# Binding around an acidic helix of rhodniin

A helical glutamate stands between an acidic loop and a hydrophobic patch on rhodniin, a thrombin inhibitor from *Rhodnius prolixus*. An 83-residue minibinder was modelled against this site, facing it with helices 1 and 3. Every statement about binding, like every structure, came from computation rather than measurement.

Target: EGGEPCACPHALHRVCGSDGETYSNPCTLNCAKFNGKPELVKVHDGPCEPDEDEDVCQECDGDEYKPVCGSDDITYDNNCRLECASISSSPGVELKHEGPCRT

Starting binder: SNMSSSEKFRMMKRFLNYLYVLIYQGRGDEAVKEVLEFVKNFSKSDLKLFIFLLSQFIKRLPKENAKYAKKFKKELKKLKARL

This is the structural model for those sequences.
Amino acid sequence: EGGEPCACPHALHRVCGSDGETYSNPCTLNCAKFNGKPELVKVHDGPCEPDEDEDVCQECDGDEYKPVCGSDDITYDNNCRLECASISSSPGVELKHEGPCRT
Amino acid sequence: SNMSSSEKFRMMKRFLNYLYVLIYQGRGDEAVKEVLEFVKNFSKSDLKLFIFLLSQFIKRLPKENAKYAKKFKKELKKLKARL
Repeated sequence: EGGEPCACPHALHRVCGSDGETYSNPCTLNCAKFNGKPELVKVHDGPCEPDEDEDVCQECDGDEYKPVCGSDDITYDNNCRLECASISSSPGVELKHEGPCRT
Repeated sequence: SNMSSSEKFRMMKRFLNYLYVLIYQGRGDEAVKEVLEFVKNFSKSDLKLFIFLLSQFIKRLPKENAKYAKKFKKELKKLKARL
């Protein structure tokens, strides 16, 4: 059957579908699911591709605060933030210990 | 190529989304093969960035696709050995 247009709110809450398409909100993804893509699911919140100015370390935004001390004696908010910082370091930043650096 | 760090990040995220698509289609073994080809000619600096992104991708795979997490962890270990 041909699908009828879905009535979705205009709210922008982009989500990435398992079909590789960015949907403007979960309603529009569900609309596509019921109108020909029955196995379509949300892969993650946000667009399938990062925005032009998005920082790599924003990959860590969903991680819990669990501070760690790096070999550079910098306290990182969590291990993800330490690993991200290590990408651009020479030599890389290693985990020194869990918990914040002393003093 | 002379891609900026931001352009490389976006390219790698696009590729990881393609892997999600393959996995949800039941083509997880193909997704693993695609990783090897994608990184074949990467510099060490590009490989470091991709290894970080791939590790986050693996950690965040939905539970229903956890069977592929082990396969990707094996490949991640091989990529780390290239550094």

Each design was compared with the reference, the best design up to that point.

## Around target Glu59

The helix 1 mutation p.Lys13Tyr was predicted to impair binding. Lys13 had rested against target Pro50 and formed a salt bridge with target Glu59, a pairing unavailable to neutral tyrosine. The mutant could not be placed reliably, so this explanation remained an inference.

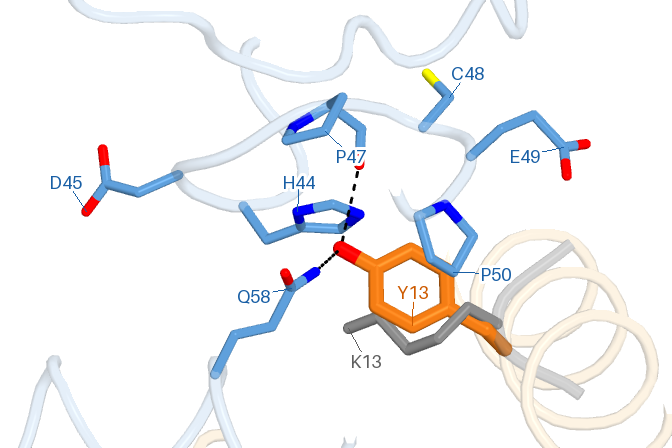
The p.Lys13Tyr site, with the old side chain gray, the new orange, and target residues including Glu49, Pro50 and Gln58 blue. Only one of the repeated predictions is pictured each time, with dashes for its possible hydrogen bonds; the text counts only contacts that most of the models share.

The calculation favored p.Ser6Lys/p.Glu37Lys/p.Gln56Arg, which became the reference. On helix 3, Gln56 had only grazed the target, whereas Arg56 reached target Asp63, displacing binder Lys59 as its salt-bridge partner, and met target Cys80 and the Glu59 backbone. Lys6 hydrogen-bonded to the target Glu52 backbone, while binder position 37 stayed unengaged. No mutation could take sole credit.

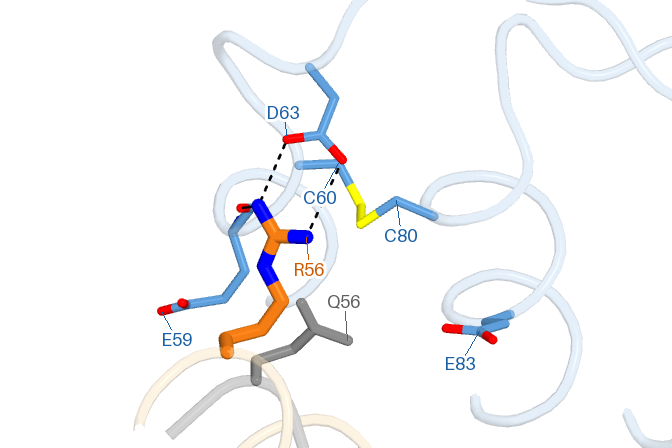
The p.Gln56Arg site beside target Glu59, Asp63 and Cys80.

With p.Arg56Asn, the binder was predicted to bind slightly more weakly. The short, neutral asparagine merely brushed target Glu59 and Cys80. Binder Lys59 and Arg60 took over the pairing with target Asp63, perhaps cushioning the loss. Arg56 was retained.

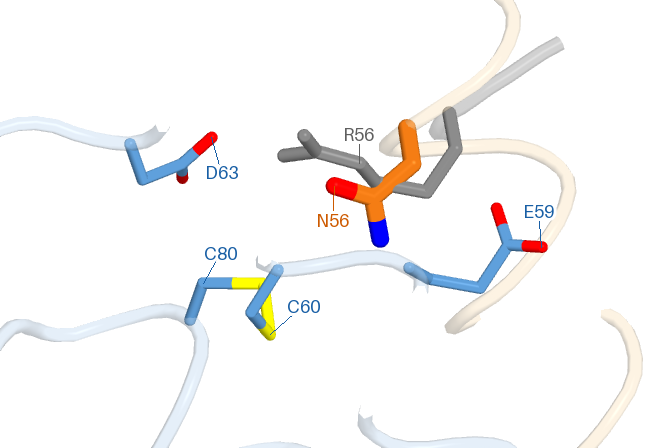
The p.Arg56Asn site with target Glu59, Cys60, Asp63 and Cys80.

## The periphery and the helix 3 face

The combination p.Tyr18Arg/p.Val39Ala/p.Glu64Lys left predicted binding about the same and was not adopted. These positions, in helix 1, helix 2 and a loop respectively, made no lasting target contact before or after.

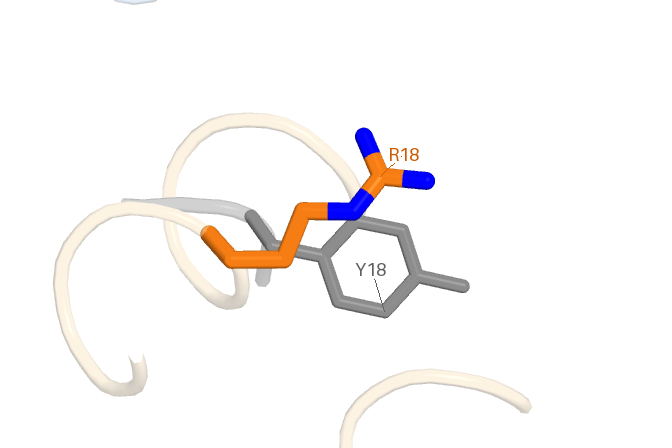
The p.Tyr18Arg site, with no target residue near enough to draw.

The mutation p.Phe52Ile was strongly disfavored by the calculation. From helix 3, Phe52 had covered target Val56, Glu59, Cys60, Cys80, Glu83, Cys84 and Ile87. No dependable complex emerged with isoleucine, suggesting that a smaller, branched hydrophobe could not replace the broad ring.

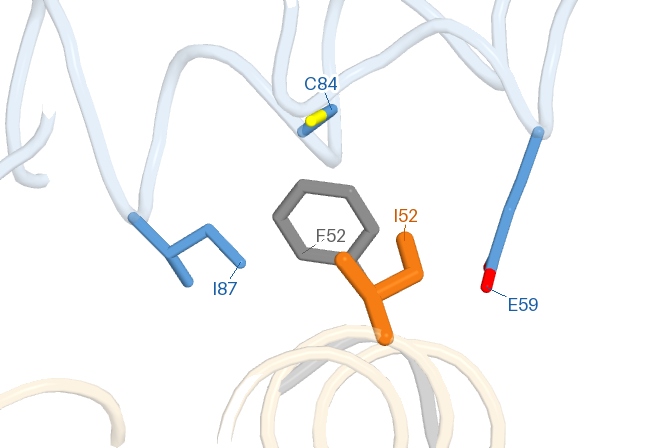
The p.Phe52Ile site near target Glu59, Cys84 and Ile87, with the old binder superimposed on the new pose.

Weaker binding was predicted for p.Tyr20Phe/p.Ser45Lys/p.Arg60Asp. Phe20 preserved the contact with target Val43, and binder position 45 remained unengaged. Asp60 lost the arginine's salt bridge and backbone hydrogen bond to target Glu59. Reversing the charge beside an acid was a plausible cause, though it was not tested alone.

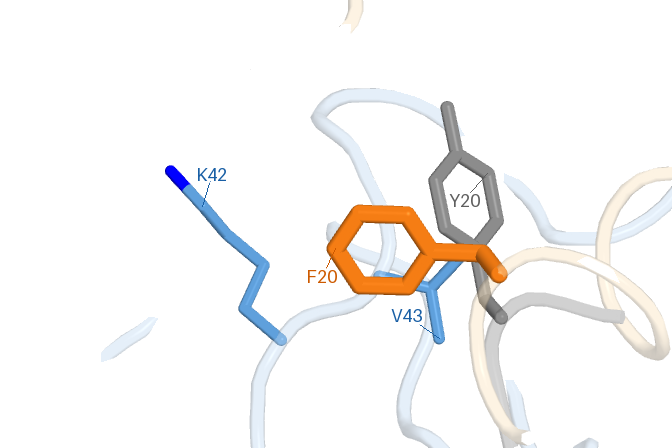
The p.Tyr20Phe site beside target Lys42 and Val43.

On its own, p.Glu64Lys made little difference to predicted binding, and the reference stood. Neither side chain at this loop position held steadily to the target, which probably explained the indifference to charge.

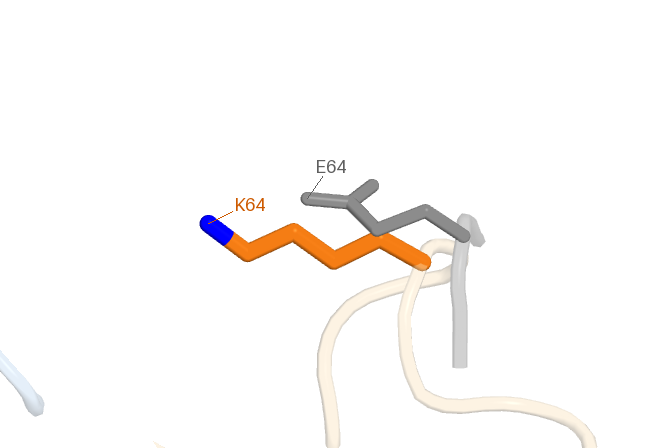
The p.Glu64Lys site, with no target residue within drawing range.

## Both helices around target Val56

The calculation was indifferent to p.Phe9Tyr/p.Lys13Arg/p.Arg56Lys, which was not kept. Tyr9 still lay against target Pro50 and Val56 and added a hydrogen bond to Glu59. Arg13 and Lys56 maintained the salt bridges to target Glu59 and Asp63, although Lys56 lacked the arginine's backbone hydrogen bond. Conserving the ring and the charges apparently sufficed here.

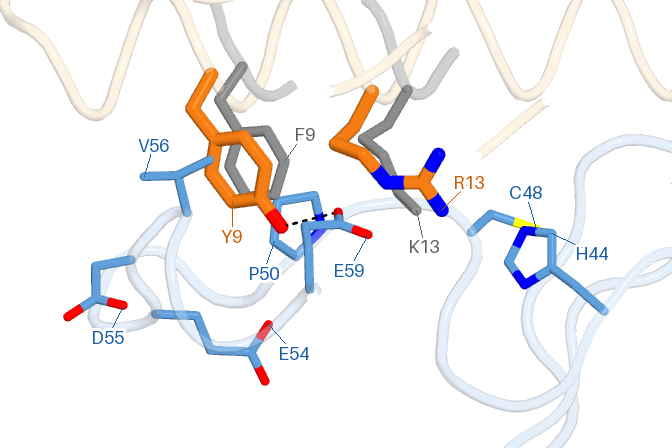
The p.Phe9Tyr/p.Lys13Arg sites with target Pro50, Asp55, Val56 and Glu59.

The design p.Lys6Ser/p.Leu49Asp/p.Phe52Glu was predicted to bind far more weakly. Binder Leu49 and Phe52 had shared target Val56 and Ile87, while Lys6 had bonded to the target Glu52 backbone. The mutant had no trustworthy placement. Carboxylates would be expected to suit a hydrophobic patch amid acids poorly, but the individual effects were unresolved.

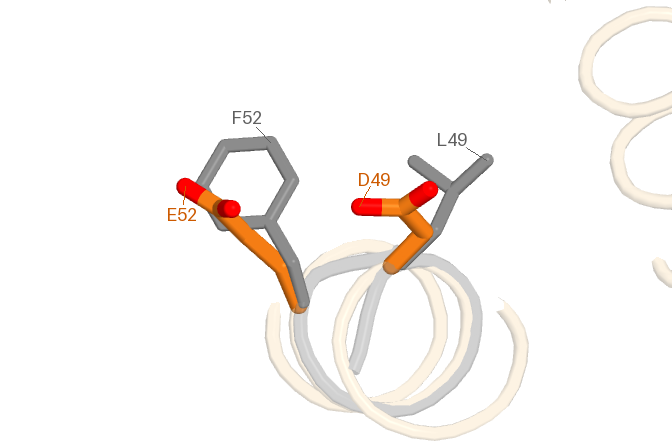
The p.Leu49Asp/p.Phe52Glu sites, with the old binder overlaid on the new pose and no target residues drawn.

Tighter binding was predicted for p.Ser5Leu/p.Val39Ala/p.Glu64Lys, making it the reference. Near the start of helix 1, Leu5 reached target Ser88, where serine had made no stable contact, and binder Phe9 gained packing against target Glu54, Asp55 and Glu59. Ala39 and Lys64 stayed unengaged and had appeared in neutral designs, so Leu5 was the likeliest contributor, though never isolated.

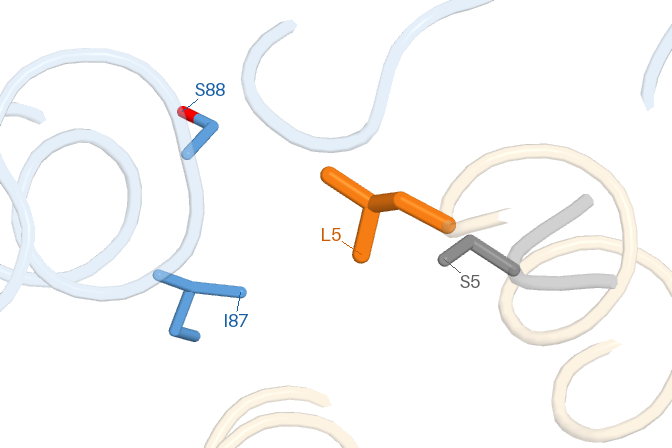
The p.Ser5Leu site beside target Ile87 and Ser88.

The set p.Lys13Arg/p.Tyr24Arg/p.Leu49Ile was predicted to impair binding severely. The binder shifted, and its Phe9 left target Pro50 for Ile87. Arg24 lost the tyrosine's contacts with target Ser18 and Val41, while Ile49 kept target Ile87 but lost Val56. Arg13 still paired with target Glu59 and had been tolerated earlier, pointing tentatively to the other mutations or their combination.

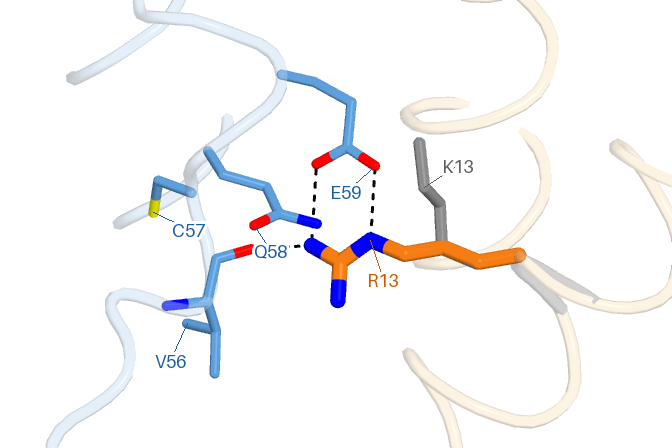
The p.Lys13Arg site near target Val56, Gln58 and Glu59, with the old binder superimposed on the new pose.

## Helix 1 along the target loops

The calculation heavily disfavored p.Arg10Val/p.Arg14His/p.Val21Asn. Both arginines had formed salt bridges with target Glu49, and Arg10 had also bonded to the backbone of target Pro50 and Asp51. Val21 had only skimmed target Ser18 and Gly20. Losing positive charge along the acidic loop probably mattered, but the mutant's placement was too uncertain to confirm it.

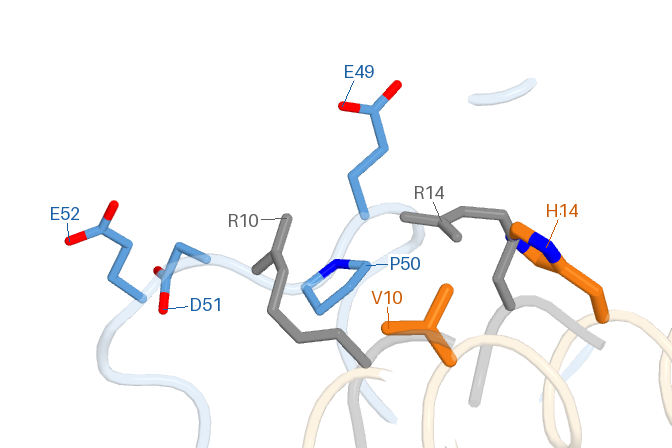
The p.Arg10Val/p.Arg14His sites with target Glu49, Pro50, Asp51 and Glu52.

Predicted binding was essentially unchanged by p.Asn17Met. Asparagine had hydrogen-bonded to target His44 and touched Cys48; methionine lay against target Cys16, Gly20, Val43 and Cys48. Broader packing seemed to offset the lost polar bond, and Asn17 stayed in the reference.

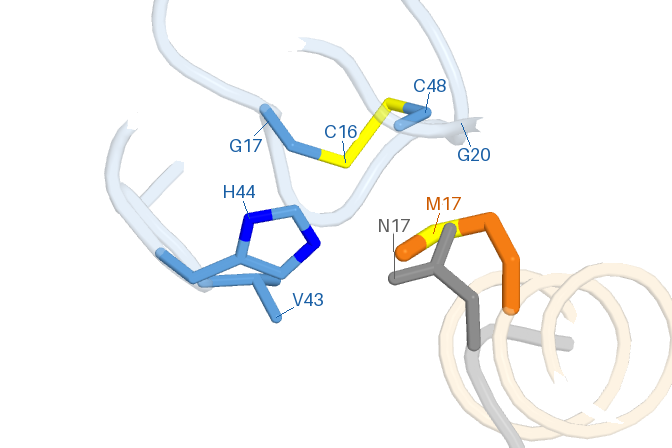
The p.Asn17Met site among target Cys16, Gly20, Val43, His44 and Cys48.

Tested alone, p.Tyr18Arg was neither favored nor disfavored and was set aside. Neither residue engaged the target, suggesting that extra positive charge offered little without a partner in reach.

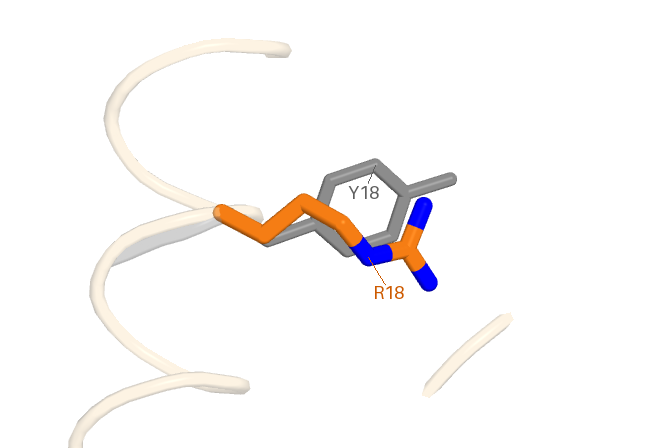
The p.Tyr18Arg site, with no target residue close enough to show.

The mutation p.Tyr24Phe was predicted to improve binding and entered the reference. Tyrosine had contacted target Ser18 and Val41, whereas phenylalanine settled against target Ser18, Asp19 and Lys37. Removing the hydroxyl may have let the ring sit more comfortably, although hydrogen bonds also rearranged elsewhere along helix 1.

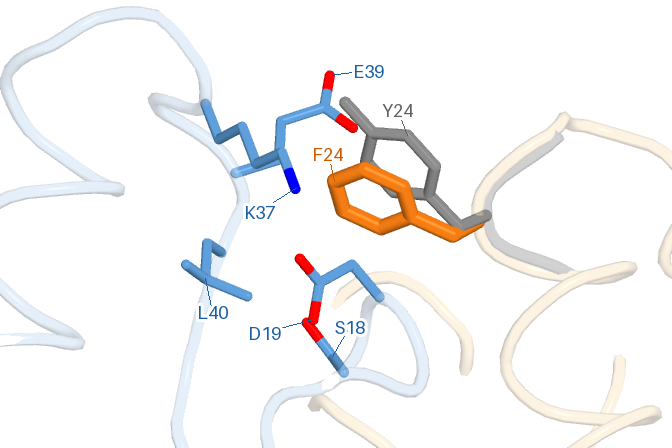
The p.Tyr24Phe site near target Ser18, Asp19 and Lys37, with the old binder overlaid on the new pose.

## The central rings and the binder loop

Much weaker binding was predicted for p.Phe9Tyr/p.Phe52Trp/p.Pro62Met. Tyr9, tolerated earlier, hydrogen-bonded to target Glu54 and Glu59. Trp52 covered much the same patch as phenylalanine, bonding to target Glu83 but losing Cys80. In the loop, Met62 gave up the proline's packing against target Val41 and Val43. A bulkier ring or a looser loop could have been responsible; the contacts did not settle which.

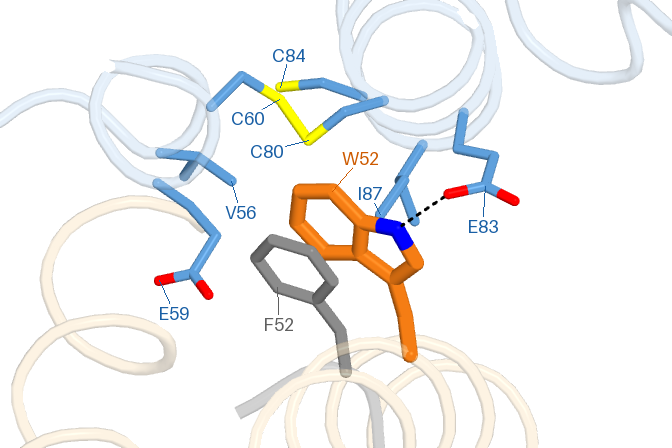
The p.Phe52Trp site among target Val56, Glu59, Cys80, Glu83 and Ile87.

## What the predictions favored

The best design carried p.Ser5Leu/p.Ser6Lys/p.Tyr24Phe/p.Glu37Lys/p.Val39Ala/p.Gln56Arg/p.Glu64Lys. Its interface was modelled with confidence, and it was predicted to bind far more tightly than the starting binder.

Best design: SNMSLKEKFRMMKRFLNYLYVLIFQGRGDEAVKEVLKFAKNFSKSDLKLFIFLLSRFIKRLPKKNAKYAKKFKKELKKLKARL

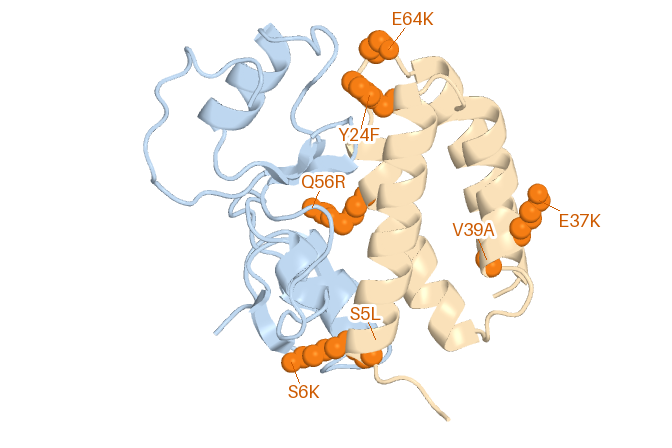
The whole complex, with the target pale blue, the binder pale orange and side chains differing from the start as orange spheres.

The predictions favored a hydrophobic center, with binder Phe52 and Leu49 over target Val56 and Ile87, and an aromatic ring at binder position 9. Around it, they favored long, positive side chains with acidic partners: binder positions 13 and 60 for target Glu59, position 56 for target Asp63, and positions 6, 10 and 14 along the acidic loop. At the edges, the preferred binder placed Leu5 against target Ser88, Phe24 beside target Ser18, and Pro62 and a ring at position 20 over target Val43. Binder Lys64 paired with target Glu39 in this model, although its mutation alone had been neutral.

The calculations argued against tyrosine at binder position 13 and isoleucine at 52, and mildly against asparagine at 56. With less certainty, because the mutations came in groups, they disfavored acids at 49, 52 and 60, tryptophan at 52, arginine at 24, isoleucine at 49, and removal of Arg10, Arg14 or Pro62.